Mutating a minibinder against Stage V sporulation protein S

The target is Stage V sporulation protein S from Bacillota, possibly represented here by a single domain.

Target sequence: MEVLKVSAKSTPNSVAGALAGVIRERGAAEIQAIGAGALNQSIKAIAIARGLSPQVELTSFVSQPLQIFKLRVKNEQR

The starting design is a helical minibinder of 85 residues: DNEPELTLEEAKAKLRKMREAIKNDPEFNELFESKEEADKVADESMDTLEEMAKDPKFRKSPLDTVEDFMKEIKKQYKELLAKKQ

Predicted starting complex, target first:
């Protein structure tokens, strides 16, 4: 599974483009974000990607110690 | 309710309700070091998503994304509670 690392400095539009591309090629992607700001940018990016490709869905969220967040996003046919 | 075309006003109203629900959600708040940090994330995310919804192309995707996120947070929280028992 392709992993996209997102930071608080990441541009949501750029992340969304990369996310949509990976999902188109591989069917799924994982976002790894550290900290509240990175999570913020990740949610914005998913919303943009979903607007670009309506089958895109957030399908898993895992929080780990030290604000490590892992979000899986998939191309869902339903 | 009907499944009509979503208006900007309807989308904004739903996003505002979601913002308040998130701020009052202990499962969301526990992701962060403080309530202040959690509120900042909620406010900044939702401000951007409300702006995004002004474009008809991106009107529904903010709602769908927040719904998915809250669903997955609740799922994770249930798993954490089960582990504590």

The site combines a helical face of the target, from A36 to L52, with strand residues E57 to S63, Q67 and F69. The binder approaches it mainly through helices 3 and 4, with help from helix 2 and nearby loops. All structures and binding effects described here are computed predictions, and none has been measured. Mutations are always in the binder, and each mutant is made from, and compared with, the best design so far.

1. The mutant V41S/T48D/D64E is more likely to bind than the starting design, by the model. V41 rests against target A36, whereas serine hydrogen-bonds to target N40. D48 keeps threonine's contact with target K44 and adds a salt bridge, while E64 preserves the salt bridge to target R50. Binder L49 and M52 also reach K44, although some contacts are lost, including the hydrogen bond from binder E44 to N40. The new polar pairings plausibly help, but their shares cannot be separated. All three mutations are carried forward.

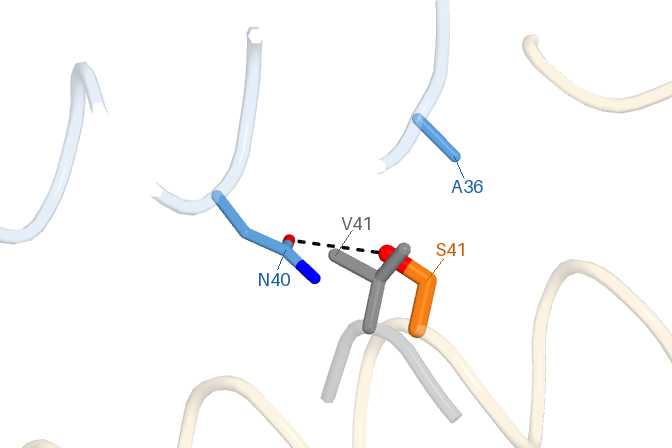
V41S beside target A36 and N40, with the old side chain in gray, the new one in orange and target residues in blue. Dashes in these pictures mark polar contacts in a single prediction; the description keeps to bonds found in a majority of the models.

2. E37Q leaves the predicted likelihood of binding about the same. Glutamate and glutamine both hydrogen-bond to target Q67, so this contact appears not to need a negative charge. The binder keeps E37.

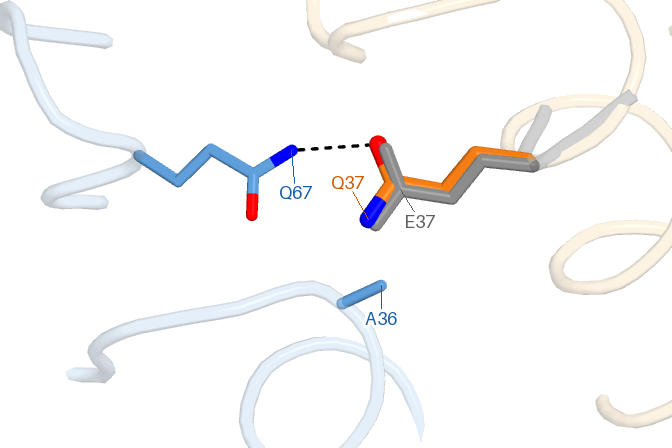
E37Q with target A36 and Q67.

3. With D48L, the model finds the binder far less likely to bind and cannot place it reliably on the target. Aspartate lies against target K44 and pairs with its positive charge. Leucine can offer that lysine neither a salt bridge nor a hydrogen bond, which may explain the loss. D48 stays.

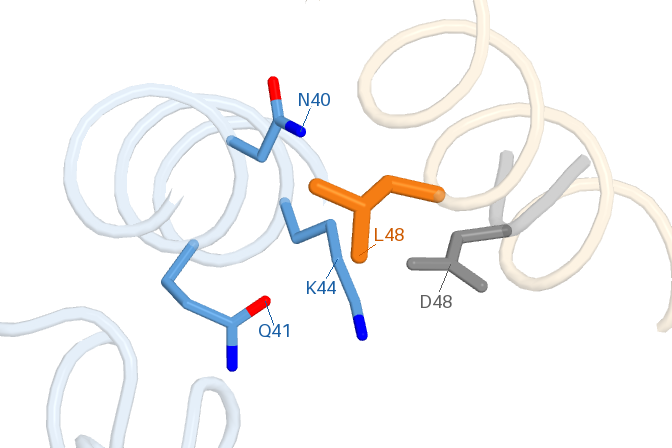
D48L laid onto the earlier design's pose, near target N40, Q41 and K44.

4. E72R also makes binding far less likely in the model, and no dependable complex emerges. E72 lies along target strand residues T59, S60 and F61 without forming a salt bridge. Arginine is longer and oppositely charged, so its size or its charge could be at fault. The mutation is dropped.

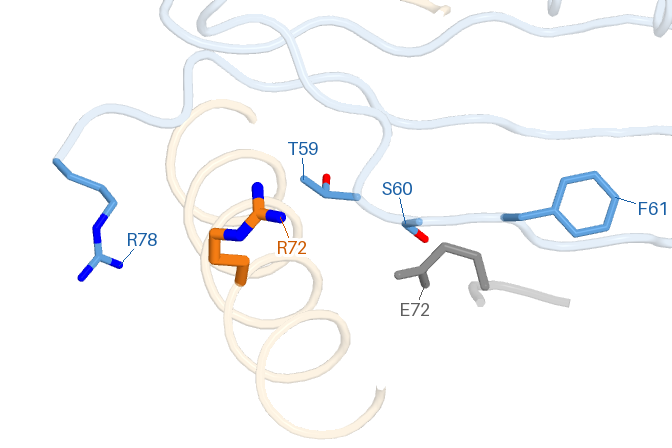
E72R laid onto the earlier design's pose, near target T59, S60, F61 and R78.

5. The Q76W mutant is predicted to be far less likely to bind, and its position on the target is uncertain. Q76 touches target V62 and S63 and hydrogen-bonds to both the backbone and the side chain of S63. A large, rigid indole probably cannot reproduce this close polar fit. Tryptophan is not retained.

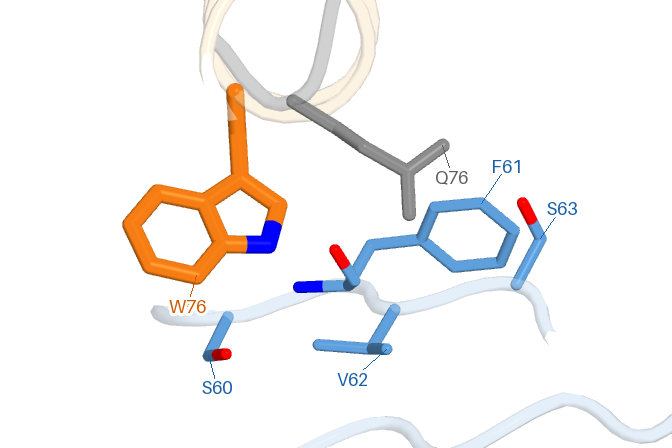
Q76W laid onto the earlier design's pose, beside target S60 to S63.

6. E72L is about as likely to bind as the best design so far, by the model. Leucine keeps the contacts with target T59, S60 and F61 and adds L58. The negative charge therefore seems dispensable, suggesting that arginine's problem lies in the bulk or positive charge it introduces. With no clear gain, E72 remains.

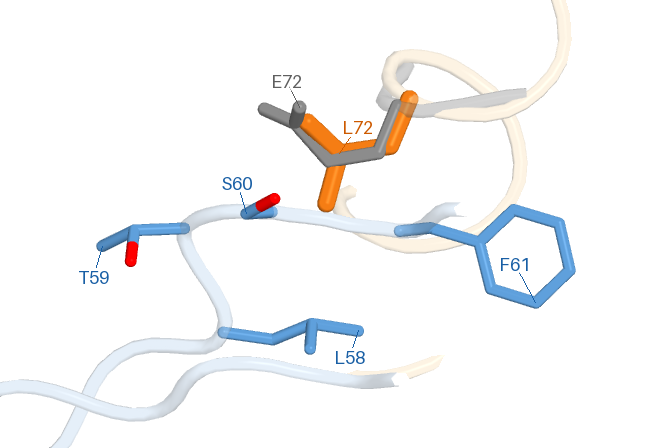
E72L along target L58 to F61.

7. For L31K, the modelled likelihood of binding falls sharply. L31 sits against the aromatic rings of target F61 and F69. Lysine still touches F61 but trades F69 for S63. Elsewhere, binder S41 loses a hydrogen bond to target N40, binder F69 leaves target L39, and binder Q76 leaves target V62. A charged group appears to suit this hydrophobic patch poorly and to unsettle the wider interface, so L31 is kept.

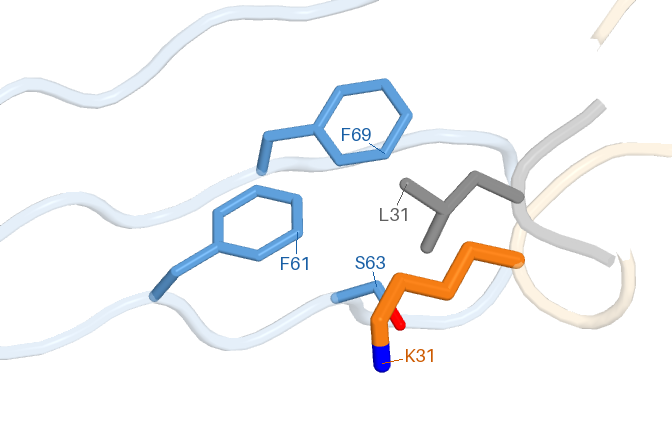
L31K with target F61, S63 and F69.

8. Q76H yields a design that the model considers more likely to bind. Histidine keeps the contacts with target V62 and S63 and the hydrogen bond to the S63 backbone, and adds contact with F61. The bond to the S63 side chain is lost, as is the contact between binder L49 and target K44. A compact ring that can both lie against F61 and hydrogen-bond may outweigh these losses. This mutant becomes the best design so far.

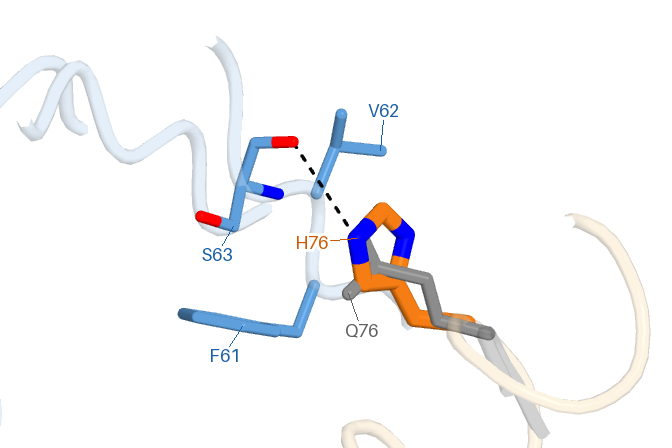
Q76H beside target F61, V62 and S63.

9. The mutant F32H/S41T/T65Y is far less likely to bind, by the model, which settles on no reliable pose. Beforehand, F32 touches target A36, S41 hydrogen-bonds to N40, and T65 fits against I46 and A47. Tyrosine may crowd the target helix, or histidine may weaken a nonpolar contact, but this mutant cannot distinguish the causes. None of the mutations is kept.

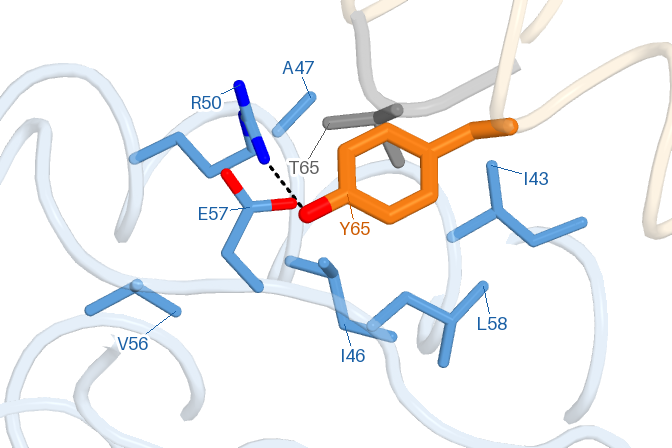
T65Y among target residues including I43, I46, A47, R50 and L58.

10. F32T/E64D/D68R likewise leaves the binder far less likely to bind in the prediction, without a trustworthy complex. E64 and D68 both form salt bridges with target R50. Arginine at 68 would replace one with repulsion, even though it removes the like-charge pairing of D68 with target E57. That is a plausible cause, but the shorter side chains at 32 and 64 may contribute. All three are discarded.

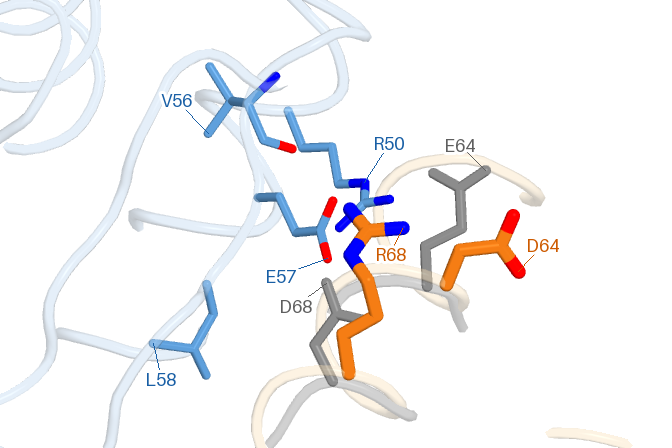
D68R and E64D laid onto the earlier design's pose, near target R50, V56, E57 and L58.

11. The model rates H76F far less likely to bind and gives it no convincing placement. Phenylalanine is somewhat larger than histidine and cannot make its hydrogen bond to the backbone of target S63. Together with the tryptophan result, this suggests that an aromatic ring is not enough, and that the position favors modest size with a well-placed polar group. H76 stays.

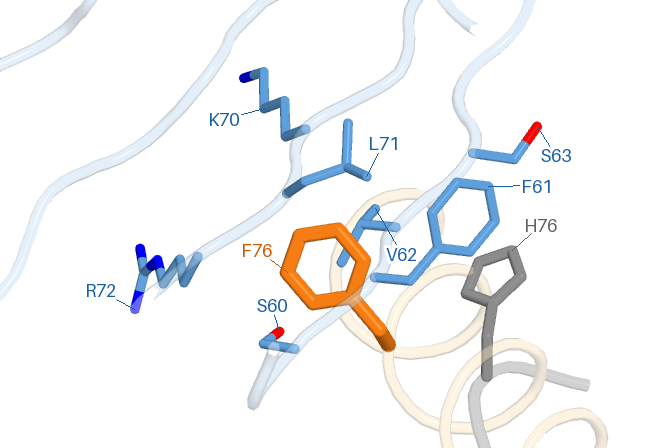
H76F laid onto the earlier design's pose, near target residues including S60 to S63.

12. S45L makes the design more likely to bind, according to the model. In the best design so far, serine only grazes target N40, whereas leucine reaches N40, I43 and K44. It seems to fill an underused space against the target helix, where isoleucine and the hydrocarbon stem of lysine offer nonpolar surface. L45 is carried forward.

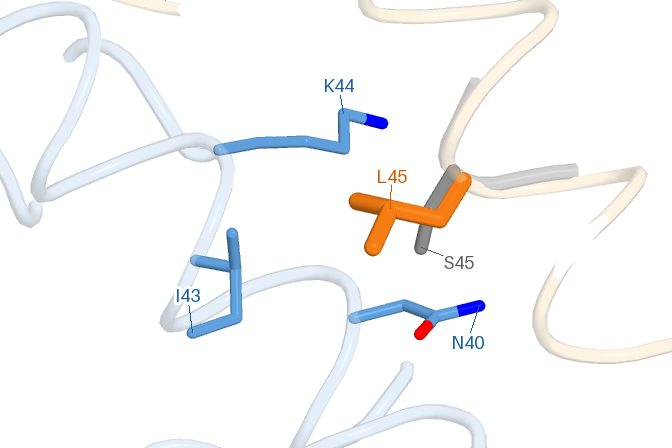
S45L against target N40, I43 and K44.

13. L45F is less likely to bind, by the model. Phenylalanine still touches target N40 and I43 but loses K44. Binder E44 regains a hydrogen bond to N40, while S41 loses its backbone hydrogen bond with that residue. The flat, larger ring apparently fits this space less well than branched leucine, which is retained.

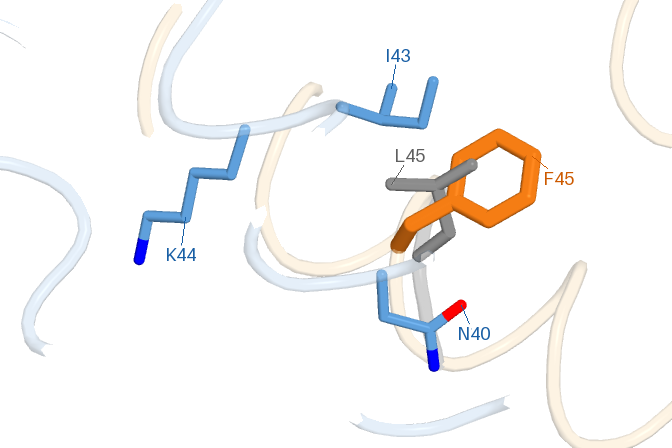
L45F against target N40, I43 and K44.

14. Combining S41T/S61G/E72L gives a mutant predicted to be less likely to bind. T41 gains target A36 and keeps only the backbone hydrogen bond with N40. Glycine loses the hydrogen bond from S61 to the backbone of target A47 and makes just marginal contact with A47 and R50. L72 exchanges target F61 for L58, and binder H76 also loses F61. Since E72L alone was neutral in an earlier design, the other mutations are likelier causes, though neither is isolated here. The set is dropped.

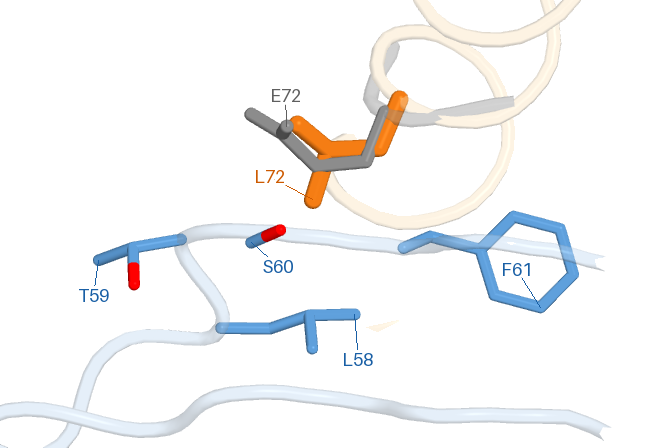
E72L beside target L58, T59, S60 and F61.

15. S61A/E72L/H76N also lowers the modelled likelihood of binding. A61 touches target R50 but loses both the contact and the hydrogen bond with A47. L72 adds target L58, and N76 hydrogen-bonds to the backbone and side chain of S63 while still touching F61 and V62. Losing the S61 hydroxyl is a feature shared with the previous mutant, but replacing histidine could matter too. The best design so far is unchanged.

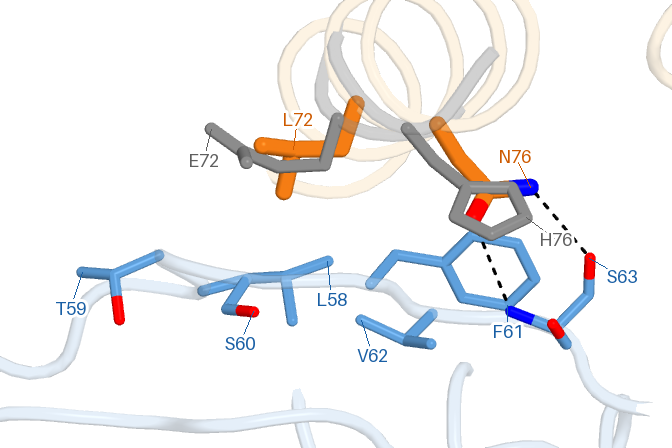
E72L and H76N along target L58 to S63.

16. By the model, S41I/E64S/E72D is less likely to bind. I41 gains target A36 but keeps only the backbone hydrogen bond with N40. S64 replaces the salt bridge to target R50 with a backbone hydrogen bond. The shorter D72 loses target T59 while hydrogen-bonding to the S60 backbone, and binder L45 slips away from K44. The missing salt bridge may contribute, but the effects are inseparable, and no mutation is adopted.

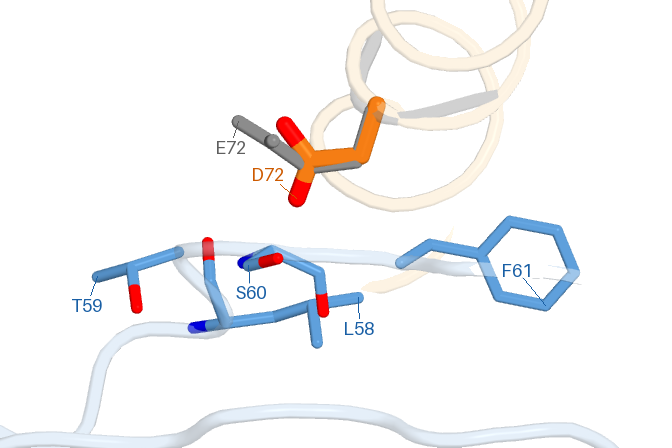
E72D near target L58 to F61.

17. S41T alone makes binding neither clearly more nor less likely in the model. Threonine retains the backbone hydrogen bond with target N40 and gives up the other for contact with A36, while binder F32 gains target L39. The exchange appears even, which points toward the accompanying mutations in mutants 9 and 14 as the reasons for their decline. S41 stays.

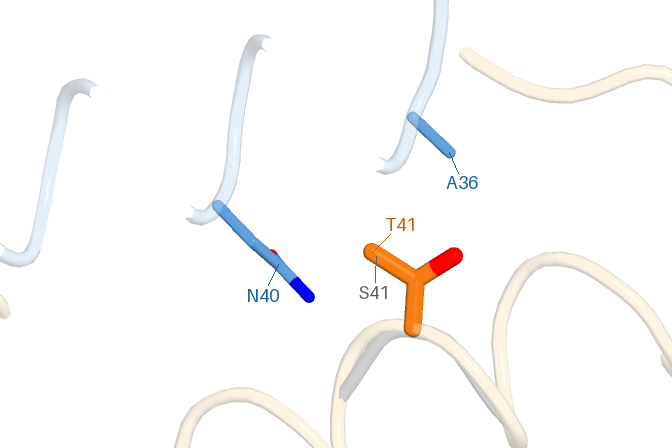
S41T with target A36 and N40.

The best design overall is mutant 12, which carries V41S/S45L/T48D/D64E/Q76H. The model finds it far more likely to bind than the starting design and predicts its interface with confidence.

Final sequence: DNEPELTLEEAKAKLRKMREAIKNDPEFNELFESKEEADKSADELMDDLEEMAKDPKFRKSPLETVEDFMKEIKKHYKELLAKKQ

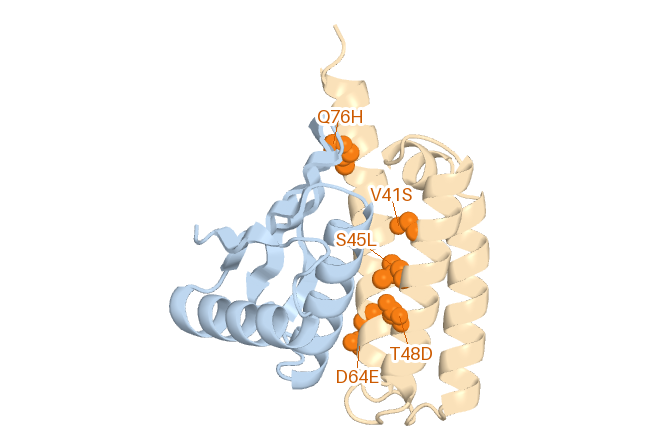
The final complex, with the target in pale blue, the binder in pale orange and side chains that differ from the start as orange spheres.

Against this target, the predictions favor hydrophobic contacts bordered by well-matched polar groups. On the target helix, they favor leucine over serine or phenylalanine at binder position 45, beside I43, and aspartate at 48 to pair with K44. Serine and threonine serve about equally at 41, next to N40. Acidic residues at 64 and 68 facing R50, and serine at 61 bonding to the A47 backbone, also appear worth keeping, although the evidence comes only from combined mutations. Binder M52, F58, F69 and I73 supply further nonpolar contacts but remain untested.

On the target strands, the predictions favor leucine at binder position 31 against F61 and F69, and histidine at 76, which touches F61 while bonding to the S63 backbone. Position 37 tolerates glutamate or glutamine, and 72 tolerates glutamate or leucine. The substitutions most clearly disfavored by the model are lysine at 31, leucine at 48, arginine at 72, and phenylalanine or tryptophan at 76.